Client: The target is RNA polymerase sigma-70 factor from Bacteroidota, possibly just one domain of it.

Target sequence: MRILSSHSHRKIQQGDIKEFEKVFRKFYSSLCRLAFHFTRDRDTAEEIVQDMFYNYWKKKEKIDITGSIEAYLYQAVRNRCLKWIEHIKVQNRYTKEMELQNRIIESGDHTEMETAELNHIIDETLRQLPERCREIFILNRFEGLKYREIATKLSISIKTVEANMGKSLKIFRDRLNLYYQLTR

Starting binder: DDLDIDDLEEMVEEGKFPGPIQLAFELINEVKDEEKKKKIRKLLKEFLRNEKTLSEEEIQEYKEELIEIARE

In silico complex, binder last:
């Protein structure tokens, strides 16, 4: 995999939309996975990432990137996710998860390797979820179904959907906490 | 931006640049209606989810639909 350099940002600043598309295609999926961790809703995650790219393209001449473009993009998405969570007024659970992600992102230049490790942990955690928990999580987070729609589709109560999502979120939270403890 | 919706539509009809991603970002610059922007973002999301299975004809259809949304 080639590392995108500050030359990519310079080309984009000059209006090179083909270089912009290359950067978009390279990072879109991993940025969406990052945003999904915060939003727990695939549609919202994709909207945040697209909006971040729109603002980057619109303001490209004014943006000063001192590190890698990859680090900039991850920080920009993370900041938008934090603002989104703040407006939702989510309880203590999300605050702890955000603190864990802050530790990963603060070091700047290791973002590509840590992103790959995070994606692996996310994928492995999905595989290790109880089957019903995984099914409901995928329907909600990747297929975009609301809890009521999932309940109807699977012929179960909304309370059961909520319980399975709660289990999934707890498992993800515990796994990320362990990851940070082991990589300190 | 030097290209307006008329310019972009002509390029799409000729089967030339831009592709759906580039077209979506150019149209969002030109469109002021937030509902239109949401529709464009939704269609781009759908394109990205399906892109690997699309024929060139299907990609062209996405470009034409993007233009249609912008003109609504």
């Amino acid at each position: 995999m080639r590392i995108l350099s500050s030359h990519s940002h310079r080309k984009i600043q000059q209006g090179d939309i083909k270089e912009f598309e290359k950067v978009f295609r390279k990072f879109y999926s991993s940025l969406c996975r990052l945003a999904f961790h915060f939003t727990r809703d695939r549609d919202t995650a994709e909207e945040i990432v697209q909006d971040m790219f729109y603002n980057y393209w619109k303001k490209k001449e004014k943006i000063d990137i001192t590190g890698s473009i990859e680090a900039y993009l991850y920080q920009a998405v993370r900041n938008r996710c934090l603002k989104w969570i703040e407006h939702i007024k989510v309880q203590n659970r999300y605050t702890k998860e955000m603190e864990l992600q802050n530790r990963i992102i603060e070091s700047g230049d290791h973002t590509e390797m840590e992103t790959a490790e995070l994606n692996h942990i996310i994928d492995e955690t999905l595989r290790q979820l109880p089957e019903r928990c995984r099914e409901i999580f995928i329907l909600n987070r990747f297929e975009g179904l609301k809890y009521r729609e999932i309940a109807t589709k699977l012929s179960i109560s909304i309370k059961t959907v909520e319980a399975n999502m709660g289990k999934s979120l707890k498992i993800f939270r515990d796994r990320l906490n362990l990851y940070y403890q082991l990589t300190r | 931006d030097d290209l307006d919706i008329d310019d972009l539509e002509e390029m799409v009809e000729e089967g030339k640049f831009p592709g759906p991603i580039q077209l979506a970002f150019e149209l969002i610059n030109e469109v002021k209606d937030e509902e239109k922007k949401k529709k464009i973002r939704k269609l781009l999301k759908e394109f990205l989810r399906n892109e690997k299975t699309l024929s060139e004809e299907e990609i062209q259809e996405y470009k034409e639909e993007l233009i249609e949304i912008a003109r609504e």

Consultant: Every structure and outcome here is a computed prediction, not a laboratory measurement.

Client: Does K45Q in the binder leave the target bound more firmly than the starting design does?

Consultant: No, it is predicted to bind about as firmly. Q45, in helix 3, trades a salt bridge with target D43 for a hydrogen bond to its backbone and still touches E46. The charge seems dispensable, and the starting design remains the current lead.

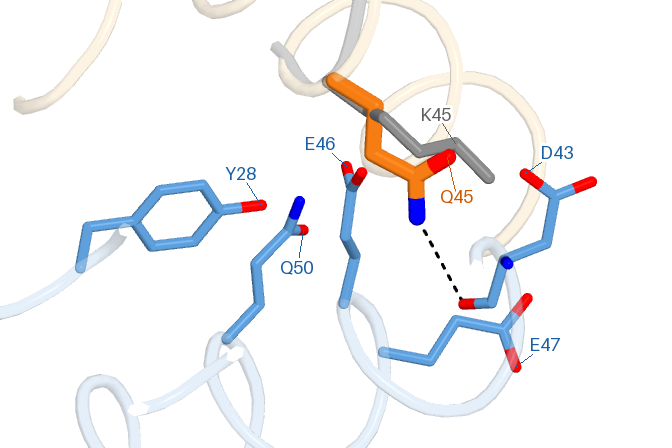
K45Q near target D43 and E46, with the old side chain gray, the new one orange and target residues blue. Throughout, dashed lines are the polar contacts of just the one model drawn; the text goes by what most predictions agree on, which may be fewer bonds.

Client: Does the Q22D+E26W mutant weaken or strengthen the association?

Consultant: It weakens it in the prediction, so we drop it. In helix 2, Q22 rests on target I17 and hydrogen-bonds to E21, while E26 only grazes I17 and W57. The mutant has no reliable placement. Aspartate may be repelled by target E21, though the bulky tryptophan could also be responsible.

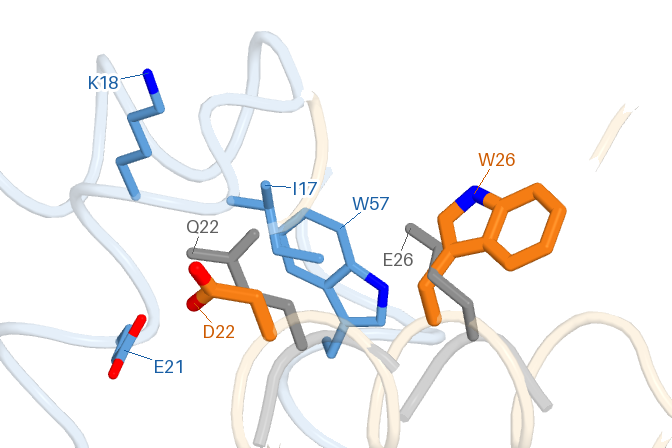
Q22D+E26W with target I17, K18, E21 and W57.

Client: With V31I+K45R, is binding tightened or loosened?

Consultant: Tightened, by the look of the prediction, making this the current lead. R45 gives up the bridge to target D43 but lies against Q50 as well as E46. Loop position 31 makes no lasting contact before or after. Arginine's reach may help, but neither swap is tested alone.

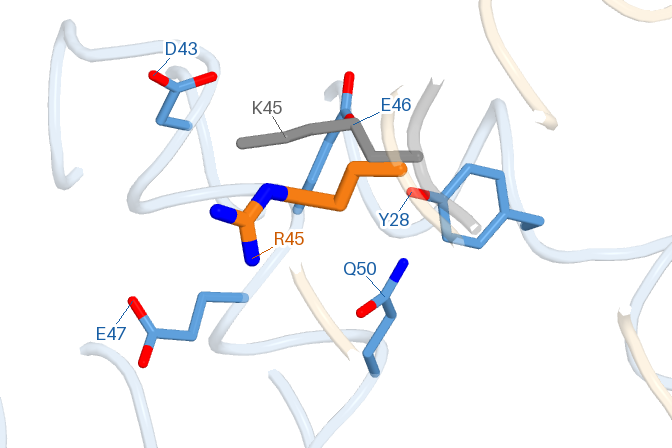
K45R among target D43, E46, E47 and Q50.

Client: Does F17Y+E51I make the binder stick better?

Consultant: No, predicted binding is far worse, and the lead stands. The binder's loop residue F17 leans on target K18, and E51 in helix 3 forms a salt bridge with target R25. No dependable pose emerges for the mutant. Isoleucine cannot supply that bridge, a plausible cost, although tyrosine's added hydroxyl may matter too.

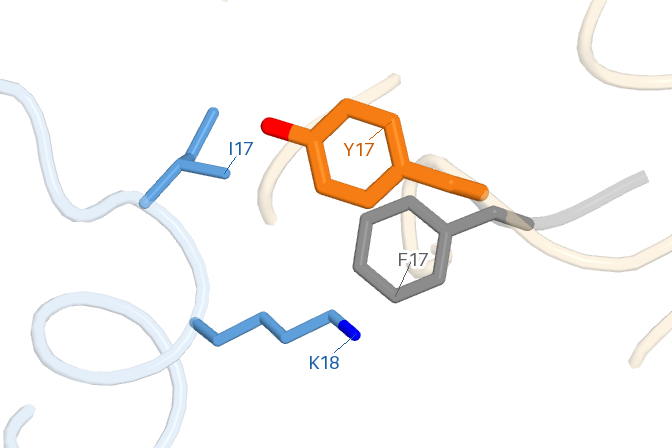
F17Y beside target I17 and K18.

Client: True or false: F25W makes this a weaker binder.

Consultant: True, it is predicted to be weaker, so F25 stays. From helix 2, it nestles among the target's aromatic F20, F24, F53, Y54 and W57. With tryptophan the binder cannot be placed with confidence, suggesting that this pocket suits phenylalanine but has little room for a larger ring system.

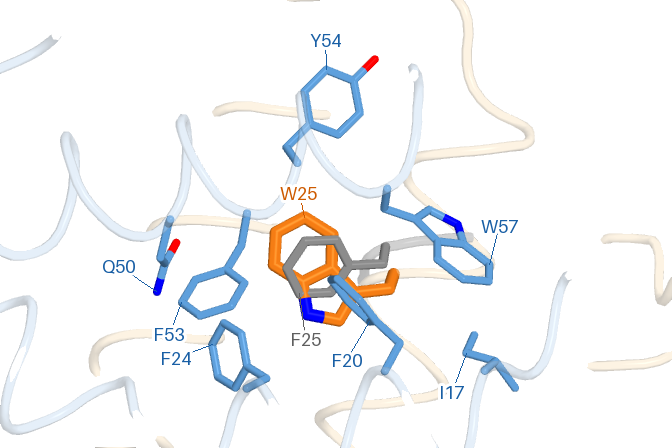
F25W with target F20, F24, F53, Y54 and W57.

Client: Does R41K reduce how well the binder holds on?

Consultant: No, the predicted hold is much firmer, and this becomes the current lead. Like arginine, K41 in helix 3 bridges to target D51 and touches Y54, and it adds a backbone hydrogen bond with Q50. Binder R45 also gains a hydrogen bond to Q50, and Q22 reaches target K18. The slimmer lysine may let the helices settle closer while preserving the charge pair.

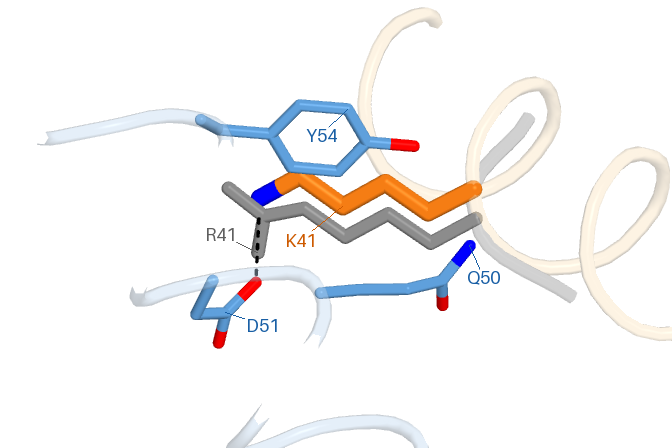
R41K with target Q50, D51 and Y54.

Client: Does I21M+F25L+R45K bind more firmly than the current lead?

Consultant: No, far less firmly in the prediction, and we discard it. Binder I21, in helix 2, lies across target E21, F24 and R25, F25 fills the aromatic pocket, and R45 hydrogen-bonds to Q50. The mutant's position is uncertain. Leucine may underfill the pocket, but three contacts are altered together.

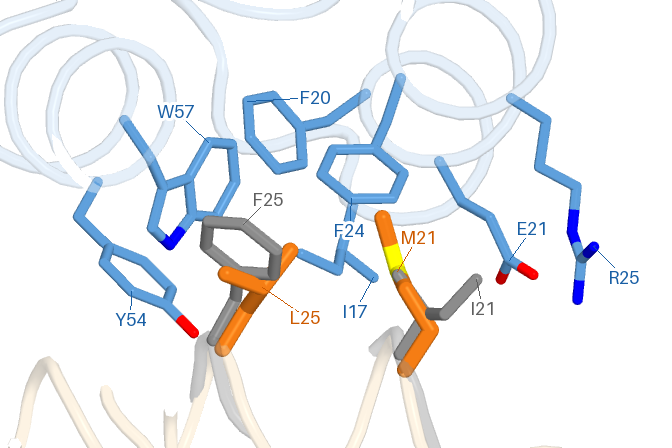
I21M and F25L laid onto the earlier pose, near target F20, E21, F24, R25 and Y54.

Client: Does F25L+K41F weaken or strengthen the association?

Consultant: It greatly weakens the predicted association, leaving the lead unchanged. No convincing pose remains. The swaps remove both the ring in the target's aromatic pocket and the charge paired with its D51, and either loss could explain the drop.

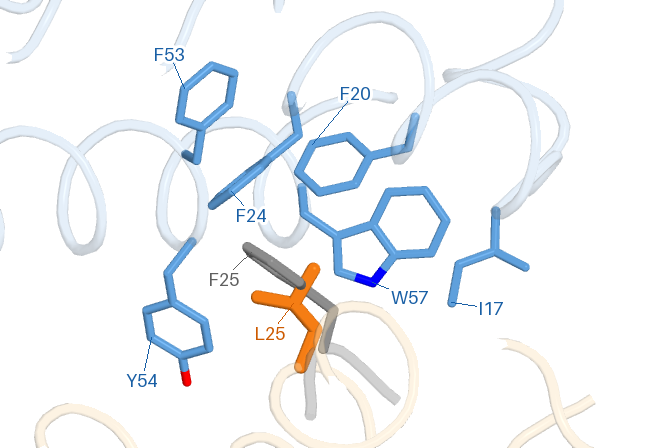
F25L with target F20, F24, F53, Y54 and W57.

Client: With R45M+L48V+R49M, is binding tightened or loosened?

Consultant: Sharply loosened, going by the prediction, so none is kept. Along helix 3, R45 engages target E46 and Q50, L48 sits on F24 and Y28, and R49 bridges to D43 and E46 despite the nearby positive R42. The mutant has no trustworthy placement. Methionines cannot pair with those acids, and valine may be too short to reach the rings.

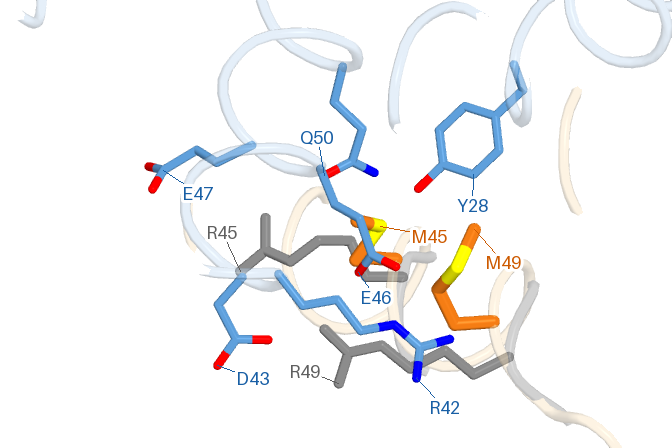
R45M and R49M laid onto the earlier pose, near target R42, D43, E46 and Q50.

Client: Does R45K+R49K make the binder stick better?

Consultant: No, predicted binding is much worse, and both arginines stay. Their contacts with target D43, E46 and Q50 give way to an unresolved pose, although the charges are preserved. At one or both positions, arginine's reach and broad hydrogen-bonding tip probably matter.

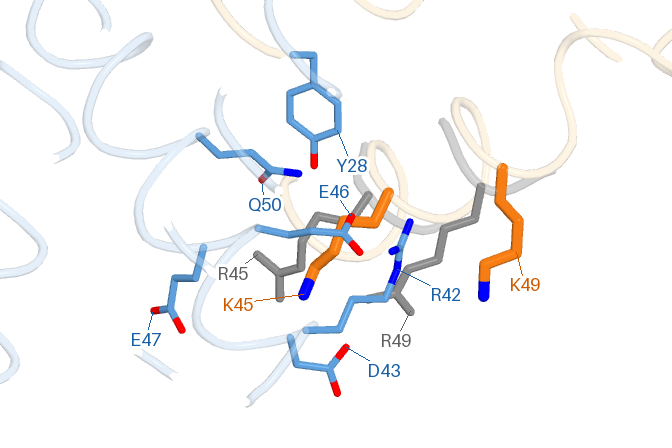
R45K+R49K with target R42, D43, E46 and Q50.

Client: True or false: F25S+K41E+R49G makes this a weaker binder.

Consultant: True, it is predicted to be far weaker, and we set it aside. The binder adopts a different pose. S25 leaves the aromatic pocket to hydrogen-bond with target E21 and R25, E41 moves from target D51 to K18, and G49 merely brushes W57. The new contacts apparently cannot replace the buried ring and salt bridges.

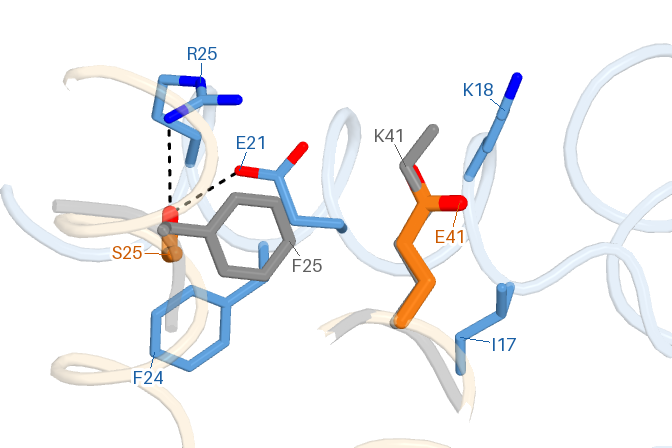
F25S and K41E with the old binder laid onto the new pose, near target K18, E21, F24 and R25.

Client: Does I28L+K37I reduce the binder's hold?

Consultant: No, the predicted hold is firmer, giving a new current lead. L28 in helix 2 retains the contact with target Y54. In helix 3, K37 sits near the like-charged target K58, whereas I37 has no consistent contact here. Binder N29 gains a hydrogen bond to target W57. Relieving repulsion may help, though leucine's shape could contribute.

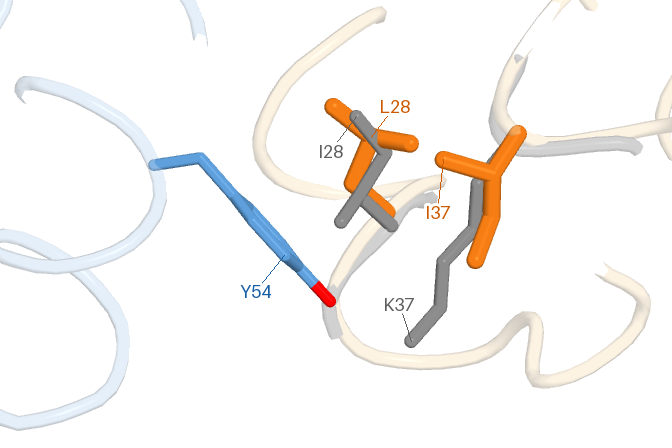
I28L+K37I near target Y54.

Client: Does P18D+G19S bind more firmly than the current lead?

Consultant: Yes, more firmly in the prediction, and both swaps carry forward. Neither original loop residue makes steady contact. S19 now hydrogen-bonds to target E21, while D18 sits near that same acid and binder Q22 loses touch with target K18. The new bond may outweigh those drawbacks, or the loop may simply adopt a better shape.

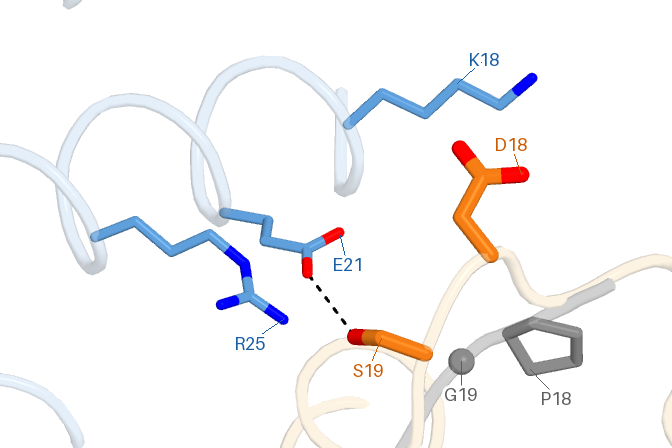
P18D+G19S with the old binder laid onto the new pose, near target K18, E21 and R25.

Client: Does L27I+N29G+E30K weaken or strengthen the association?

Consultant: It strengthens the predicted association and becomes the current lead. In helix 2, positions 27 and 30 have no stable contact either way, and G29 gives up the hydrogen bond to target W57. However, binder L28 and I31 gain backbone hydrogen bonds with target K58, and Q22 regains target K18 as E26 leaves I17. Glycine may let the helix end adjust toward K58, but its share is unknown.

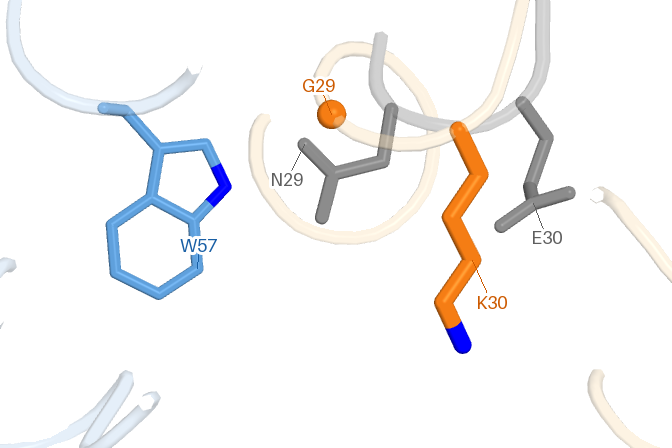
N29G and E30K near target W57.

Client: With I37M+L44F, is binding tightened or loosened?

Consultant: Loosened, judging by the prediction, so neither is kept. In the current lead, I37 rests on target Y54, which M37 scarcely reaches. F44, also in helix 3, adds target F24 to leucine's contact with Q50, but both backbone bonds with K58 disappear, as does binder D18's closeness to target E21. The larger ring may nudge the binder out of position, or methionine may fit less well.

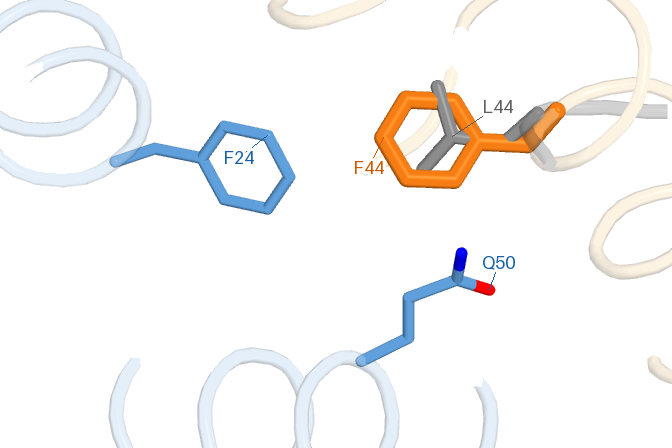
L44F with target F24 and Q50.

Client: Which design is best overall?

Consultant: The lead completed by L27I+N29G+E30K, which also carries V31I+K45R, R41K, I28L+K37I and P18D+G19S. It is predicted to bind far better than the starting design, with a confidently modelled interface.

Final binder: DDLDIDDLEEMVEEGKFDSPIQLAFEILGKIKDEEKIKKIKKLLREFLRNEKTLSEEEIQEYKEELIEIARE

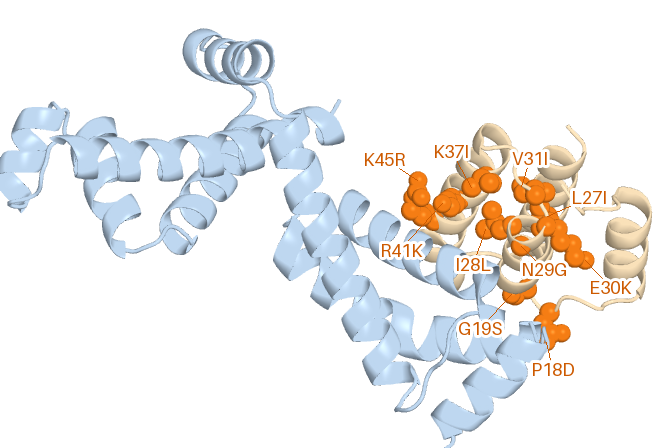
The final complex, with the target pale blue, the binder pale orange and side chains that differ from the start as orange spheres.

Client: What does this target want from a binder?

Consultant: The predictions favor phenylalanine at binder position 25, in the target's aromatic pocket, surrounded by aliphatic side chains: I21 and L48 on target F24, L28 and I37 on Y54, and L44 on Q50.

Around that core, they favor lysine at 41 for target D51, arginines at 45 and 49 for the D43, E46 and Q50 patch, and glutamate at 51 for R25. Binder S19 and Q22 offer hydrogen bonds to target E21, and the end of helix 2 meets K58 through backbone bonds.

They argue against resizing F25, replacing both arginines even with lysine, removing salt bridges, or putting a positive charge at 37. F25W and R41K are the clearest lessons, since most other preferences rest on swaps made together.